The starting design was a 63-residue minibinder modelled against a DUF190 domain-containing protein from Actinomycetes.

Target sequence: MPSASRGLKLTIFARDDDVWNHRPLYYEIVRRARESGLSRALVLRGIEGYGADGIVHTSRLLSLSHSLPLAVVIVDTEDRIRRFVPQLSELVEEGMATLEEVEIITYAPAPG

Starting binder sequence: DDPPTVEVTAFEDDNVLRLRLSMDGDGKISMEVLEDNSNVTPEELREIIEIGIDFLRKVAAAQ

Modelled complex:
């Protein structure tokens, strides 16, 4: 029988072209999350001009004129998530992050 | 004219799973695995795909 515990799902909304110290902002978010003990992170990126064959068809002009939506999703214990959230204040000056209570189901050898 | 598309990258330490999700005009979702050097379980993969689909629906709705 899998075990269940309470956790938080942190979703950080950003743009593909947001930067921090000359690097993509999402790289810094993931890096800091890892240093805080959050070893799993999901980065979701919207892509314009992508065809069914997997070839990106964006023009250079469109790339210069548009920023694409991006989300970073991290699920962990409440303690780890809440310890990380203050660092986001430095990284995300204008933006939104959401916290959502979740039930974390662990599929591991049954404890009983 | 191009279908809404999302690239999903799941980081676990130094391991990466990268997927591409697209929605056609009928609302059907297609998926392509771009990179997989991860040890995700089938249940973890299903969860990653579901999160990706939710985001794809939001991207599609914004257009």
């Amino acid at each position: 029988m899998p075990s269940a515990s309470r956790g938080l799902k942190l979703t950080i909304f950003a743009r593909d072209d947001d930067v921090w110290n000359h690097r993509p902002l999402y790289y810094e978010i993931v890096r800091r999350a890892r240093e805080s003990g959050l070893s799993r992170a999901l980065v979701l990126r919207g892509i314009e001009g992508y065809g069914a064959d997997g070839i990106v068809h964006t023009s250079r002009l469109l790339s210069l004129s548009h920023s694409l939506p991006l989300a970073v999703v991290i699920v962990d214990t409440e303690d780890r998530i809440r310890r990380f959230v203050p660092q986001l204040s430095e990284l995300v000056e204008e933006g939104m992050a959401t916290l959502e209570e979740v039930e974390i189901i662990t599929y591991a050898p049954a404890p009983g | 004219d191009d279908p809404p598309t999302v690239e999903v990258t799941a980081f676990e330490d130094d391991n990466v799973l990268r997927l591409r999700l697209s929605m056609d005009g009928d609302g059907k979702i297609s998926m392509e695995v771009l990179e997989d050097n991860s040890n995700v379980t089938p249940e973890e993969l299903r969860e990653i795909i579901e999160i990706g689909i939710d985001f794809l629906r939001k991207v599609a709705a914004a257009q």

All structures and outcomes here reflect a prediction model's view of the interface, not laboratory measurement.

The binder's first strand paired with a target strand, with Thr5, Glu7, Thr9 and Phe11 forming backbone hydrogen bonds to target Ile47, Arg45, Val43 and Ala41, respectively. The following loop reached target Arg34 and Ser39. From the binder's helix, Ile48, Ile51 and Phe55 covered a hydrophobic patch around target Leu42 and Leu44. Each variant was made from, and compared with, the best design up to that point, termed the parent sequence. Substitutions always refer to the binder.

## Val8→Tyr and Thr9→Leu

Predicted affinity decreased sharply with Val8→Tyr and Thr9→Leu, and the binder could not be placed reliably. Val8 had rested on target Leu42 and Leu44, where tyrosine may have been too bulky, although neither strand substitution was tested alone.

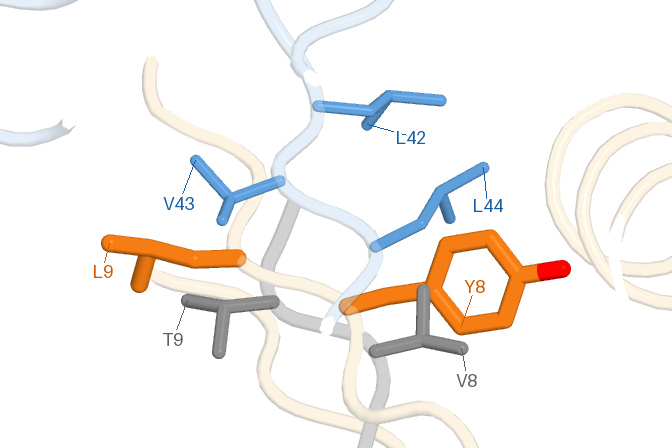
Val8→Tyr and Thr9→Leu, with old side chains in gray, new ones in orange, and target Leu42, Val43 and Leu44 in blue. The close-ups each come from a single predicted structure, whose polar contacts are dashed; the discussion ignores those that don't recur across predictions.

## Glu12→Gly and Glu43→Ala

Glu12→Gly with Glu43→Ala left predicted binding essentially unchanged, and the parent sequence was retained. Strand residue 12 lost its salt bridge to target Arg40, and helix residue 43 its contact with target Tyr107. Binder Ala10 and Asn15 now engaged that arginine, perhaps compensating.

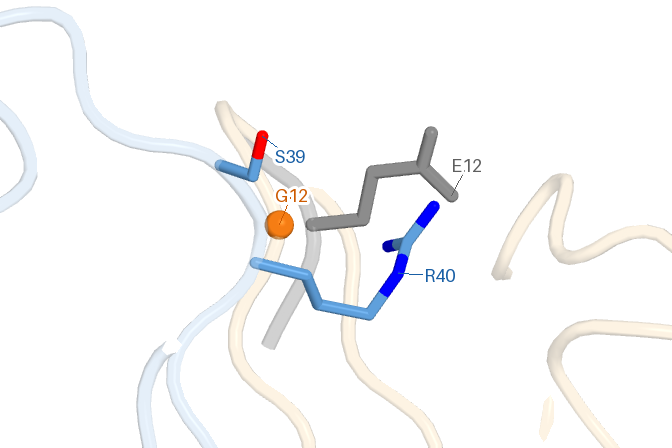
Glu12→Gly beside target Ser39 and Arg40.

## Thr5→Ile, Glu7→Asp and Phe11→Arg

The strand variant combining Thr5→Ile, Glu7→Asp and Phe11→Arg ranked far worse and had no dependable pose. Arginine probably suited target Val30 and Val43 poorly after Phe11's hydrophobic ring, while the shorter aspartate may have strained Glu7's salt bridge to target Arg45.

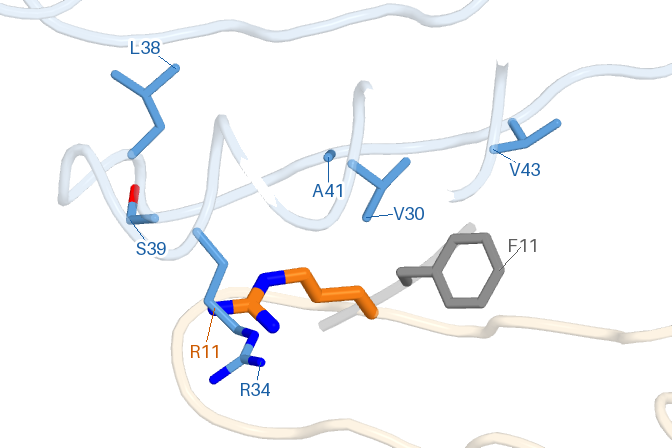
Phe11→Arg with target Val30, Arg34, Ala41 and Val43.

## Val6→Ala and Glu44→Asp

Val6→Ala and Glu44→Asp greatly reduced predicted binding, leaving the placement uncertain. Both shortened an interacting side chain: strand residue Val6 had touched target Leu44, and helix residue Glu44 had paired with target Arg40. Their effects could not be separated.

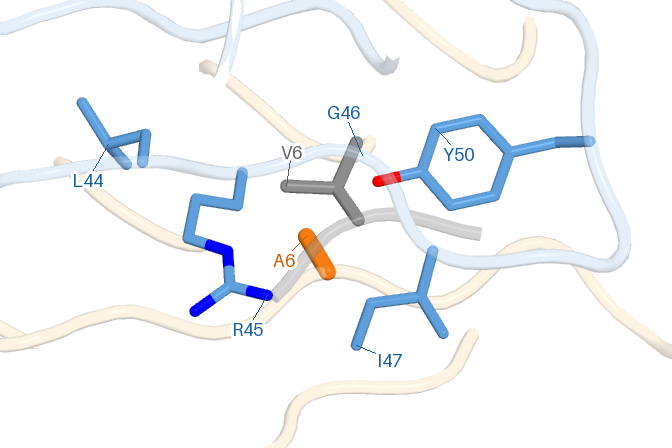
Val6→Ala near target Leu44, Arg45 and Ile47.

## Glu12→Pro and Ile48→Val

With Glu12→Pro and Ile48→Val, the design ranked far worse and gave no credible complex. Glycine had been tolerated at position 12, so strand distortion by proline seemed likelier than a need for the charge. Trimming Ile48 may also have loosened packing against target Leu42.

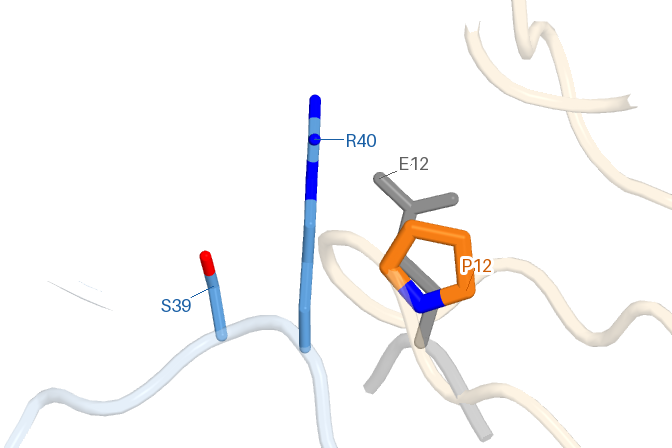
Glu12→Pro beside target Ser39 and Arg40.

## Thr5→Leu and Thr9→Ile

Predicted affinity increased with Thr5→Leu and Thr9→Ile, and this variant became the parent sequence. Both strand positions kept their backbone hydrogen bonds, while Leu5 added packing against target Glu48 and Ile9 against target Val43. Extra nonpolar surface on an intact strand pairing plausibly explained the gain.

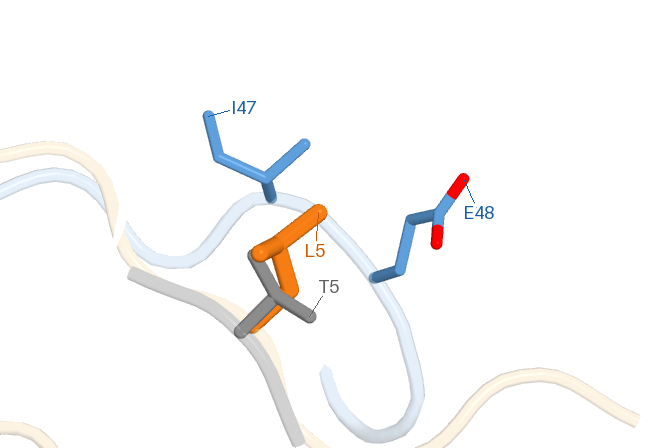
Thr5→Leu with target Ile47 and Glu48, the old binder superimposed on the new pose.

## Glu7→Ala, Glu43→Ile and Ala62→Leu

Glu7→Ala, Glu43→Ile and Ala62→Leu together reduced predicted binding severely, and no trustworthy pose emerged. Loss of Glu7's salt bridge to target Arg45 was the likeliest cause, since in the helix position 43 had already accepted alanine and Ala62 made no consistent target contact.

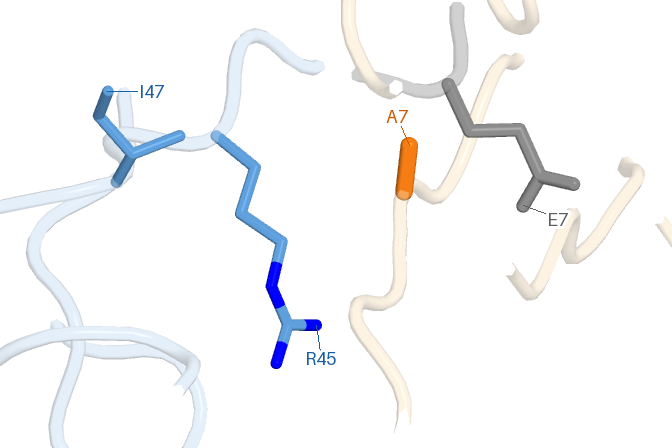
Glu7→Ala with target Arg45 and Ile47.

## Pro4→Asp and Glu7→Phe

A large decrease in predicted affinity followed Pro4→Asp and Glu7→Phe, with the binding mode unresolved. Phenylalanine could not replace Glu7's charge pairing with target Arg45. Pro4 had only grazed target Glu48, although it may have stiffened the binder's opening loop.

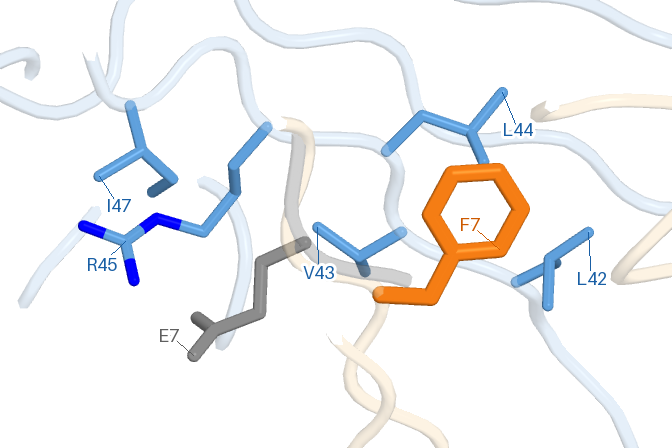
Glu7→Phe near target Arg45 and Ile47, the variant superimposed on the earlier pose.

## Phe11→Ala and Glu43→Gln

The variant carrying Phe11→Ala and Glu43→Gln ranked far worse and lacked a reliable pose. In the parent sequence, Phe11 lay against target Tyr27, Val30 and Val43. Removing that ring probably mattered more than the mild change in the helix.

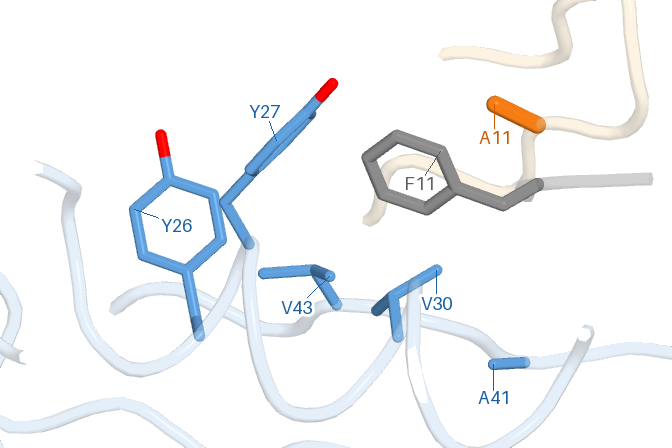
Phe11→Ala among target Tyr27, Val30 and Val43.

## Ile9→Thr, Ala10→Gln and Glu47→Ser

Predicted binding was reduced by Ile9→Thr, Ala10→Gln and Glu47→Ser. Thr9 kept the backbone bond to target Val43 but lost the side-chain packing, which Gln10's new contacts with target Arg40 and Leu42 apparently did not offset. Helix residue Glu47 had scarcely reached the target.

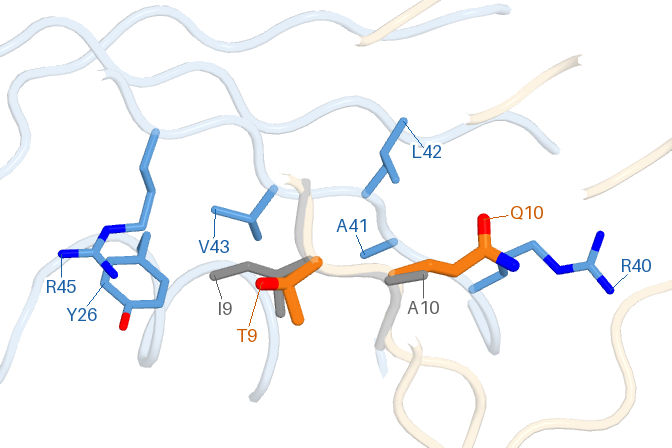
Ile9→Thr and Ala10→Gln with target Arg40, Leu42 and Val43.

## Glu44→Asp, Phe55→Ser and Ala60→Met

The helix substitutions Glu44→Asp, Phe55→Ser and Ala60→Met decreased predicted affinity greatly, leaving no well-defined complex. Phe55 had covered target Leu44 and Arg45, which a small polar serine probably could not do. Shortening Glu44 may have contributed, whereas Ala60 had no steady target partner.

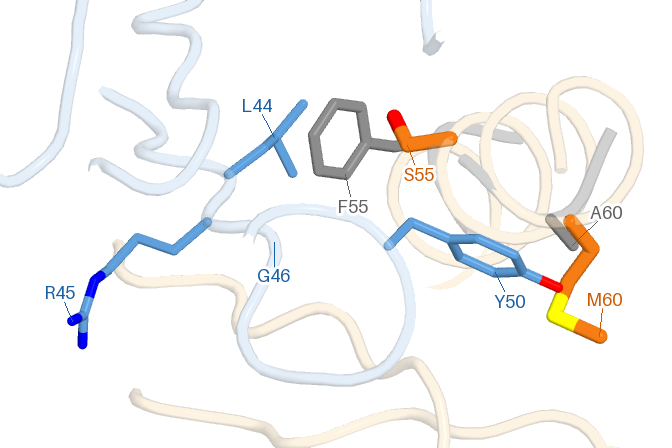
Phe55→Ser and Ala60→Met with target Leu44 and Arg45, the variant superimposed on the earlier pose.

## Phe11→Val and Ala60→Ser

Phe11→Val with Ala60→Ser ranked far worse, and the binder's position became uncertain. Valine is hydrophobic and favors strands, so the result suggested that the site around target Val30 and Val43 also needed phenylalanine's size. An effect of serine on the helix could not be excluded.

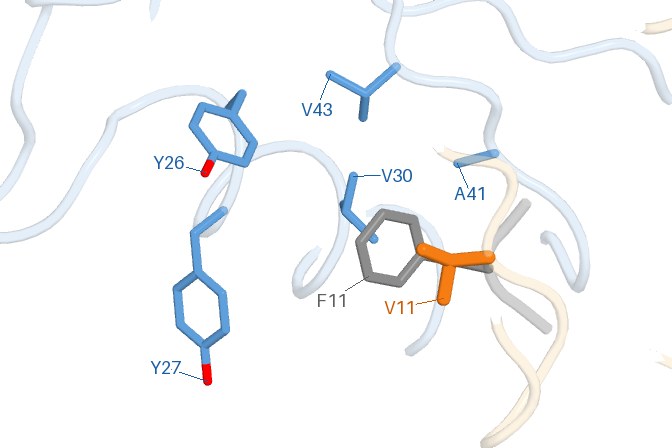
Phe11→Val among target Tyr27, Val30 and Val43.

## Leu5→Arg, Ile9→Lys and Gln63→Leu

After Leu5→Arg, Ile9→Lys and Gln63→Leu, predicted binding was much reduced and no convincing pose remained. Nonpolar side chains that had met target Ile47 and Val43 became positive ones, possibly repelled by nearby target Arg45. The terminal Gln63 had made no lasting contact.

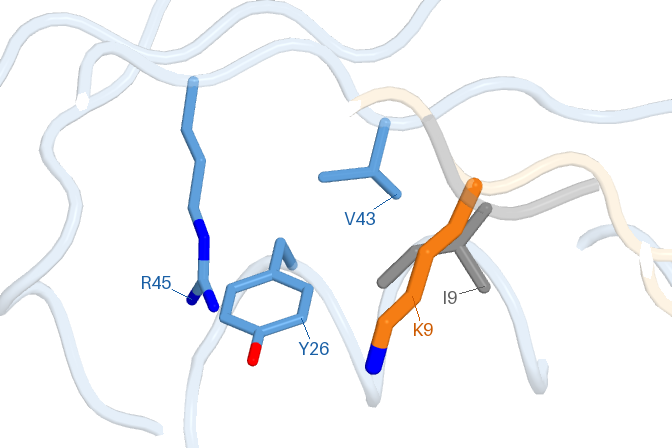
Ile9→Lys with target Tyr26, Val43 and Arg45.

## Asp2→Pro, Leu5→Thr and Glu44→Lys

Asp2→Pro, Leu5→Thr and Glu44→Lys increased predicted affinity greatly, and all were carried into the new parent sequence. Loop residue Asp2 had sat near the like-charged target Glu48, whereas Pro2 packed against target Gly49 and Arg60. Thr5 kept its contacts with target Ile47 but gave up target Glu48, and Lys44 lost the salt bridge to target Arg40. Relieved repulsion and new packing at position 2 offered a plausible explanation, although no substitution was isolated.

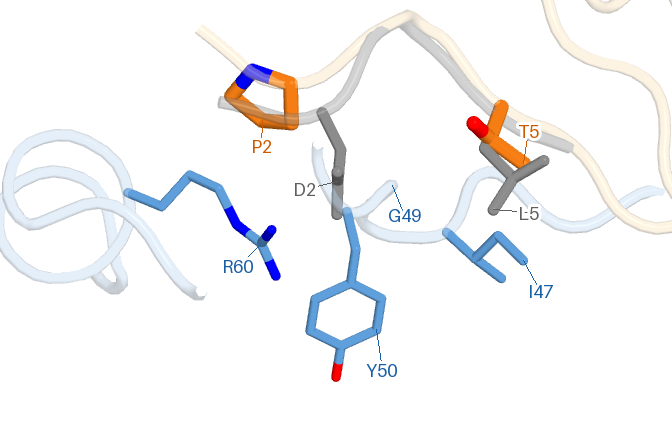
Leu5→Thr and Asp2→Pro with target Ile47, Gly49 and Arg60, the old binder superimposed on the new pose.

## Asp1→Ser, Pro2→Ser and Ile9→Thr

The combination of Asp1→Ser, Pro2→Ser and Ile9→Thr ranked far worse. Ser2 merely brushed target Gly49, and Thr9 lost the packing that Ile9 now made against target Tyr26 and Val43. Both losses probably outweighed that of Asp1's marginal contact.

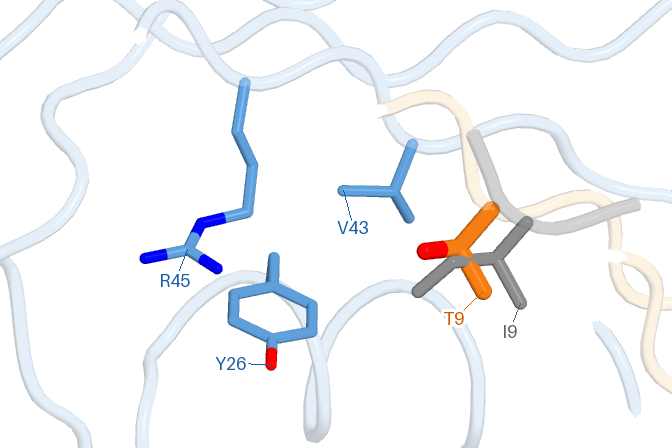
Ile9→Thr with target Tyr26, Val43 and Arg45.

## Pro2→Arg, Ile9→Thr and Lys58→Met

Predicted affinity decreased with Pro2→Arg, Ile9→Thr and Lys58→Met. Arg2 formed a salt bridge to target Glu48, and helix residue Met58 reached target Ile55, but these gains seemed insufficient to replace the packing of Pro2 and Ile9.

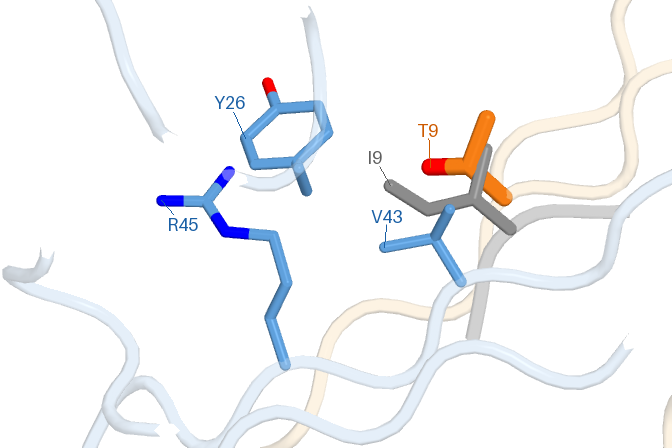
Ile9→Thr beside target Tyr26, Val43 and Arg45.

## Pro2→Arg and Ile9→Thr

Pro2→Arg and Ile9→Thr on their own reduced predicted binding sharply. The same packing was lost, and Arg2 now hardly met target Glu48. Only Met58 distinguished the preceding variant, so it appeared to have softened the loss, perhaps through its contact with target Ile55.

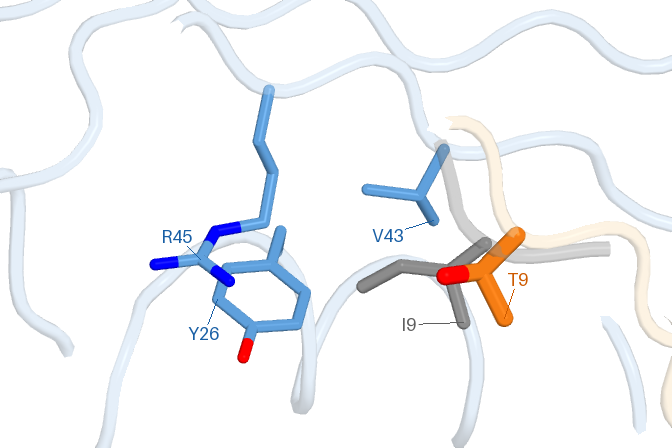
Ile9→Thr near target Tyr26, Val43 and Arg45.

## Gly52→Tyr and Phe55→Gln

With Gly52→Tyr and Phe55→Gln in the helix, the design ranked far worse and could not be positioned with confidence. Polar glutamine replaced a ring lying on target Leu44, Arg45 and Pro69, while tyrosine may have crowded the space between Gly52 and target Leu44.

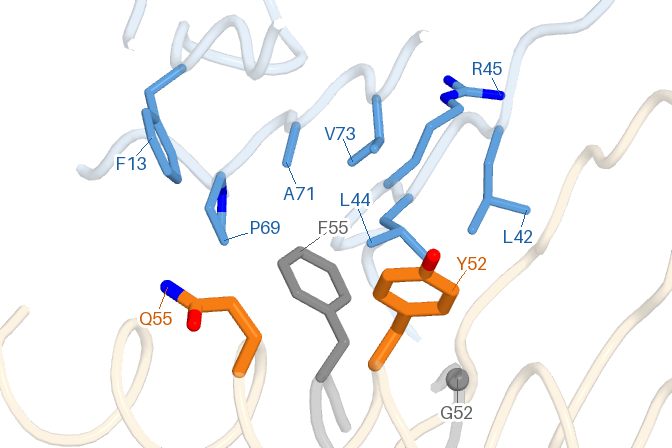
Phe55→Gln and Gly52→Tyr with target Leu42, Leu44, Arg45 and Pro69, the variant superimposed on the earlier pose.

## Val6→Arg, Glu7→Asp and Arg18→Lys

Predicted affinity fell steeply with Val6→Arg, Glu7→Asp and Arg18→Lys, and the pose was indeterminate. Aspartate may have been too short to pair well with target Arg45. Arg6 added positive charge nearby, while Lys18, on the second strand, preserved a positive charge already close to that arginine.

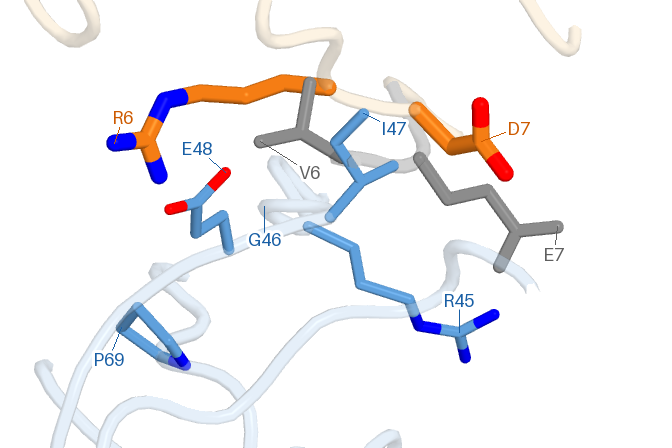
Glu7→Asp and Val6→Arg with target Arg45, Gly46 and Ile47.

## The best design and the target's preferences

The best design carried Asp2→Pro, Thr9→Ile and Glu44→Lys, with position 5 returned to threonine. It ranked far better than the starting design, and its interface was predicted with confidence.

Final binder sequence: DPPPTVEVIAFEDDNVLRLRLSMDGDGKISMEVLEDNSNVTPEKLREIIEIGIDFLRKVAAAQ

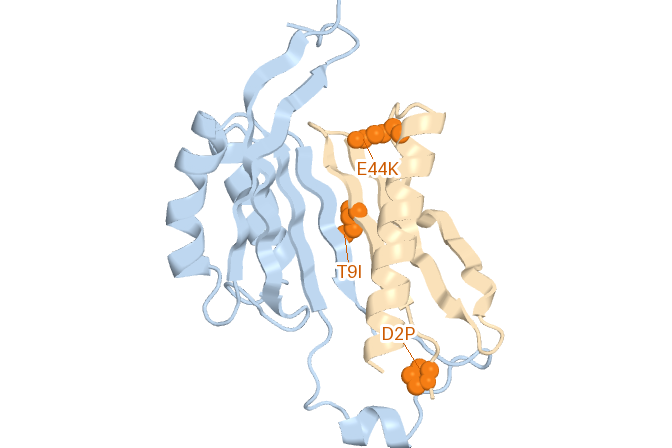
The final complex, with the target in pale blue, the binder in pale orange and side chains differing from the start as orange spheres.

The predictions favored a binder strand hydrogen-bonded along target Ala41 to Ile47, with side chains matched to the neighboring surface. This meant glutamate at position 7 for target Arg45, compact valine at 8 for target Leu44, isoleucine at 9 for target Tyr26 and Val43, and phenylalanine at 11 for target Val30 and Val43. Hydrophobic Ile51, Phe55 and Val59 in the helix covered target Leu42, Leu44 and Pro69. Before the strand, the favored design placed an uncharged proline at position 2 against target Gly49 and Arg60. After it, Asp13 and Asp14, which were never varied, held target Arg34.

The predictions disfavored variants that replaced Glu7, even with aspartate, removed the ring at position 11 or 55, or made position 9 polar. Tyrosine at 8 or 52, proline at 12 and added positive charge along the first strand also accompanied large losses, whereas the salt bridges to target Arg40 each appeared dispensable. Because substitutions came in groups, these preferences remained inferences about individual positions, best supported where the pattern recurred, at binder positions 7, 9, 11 and 55.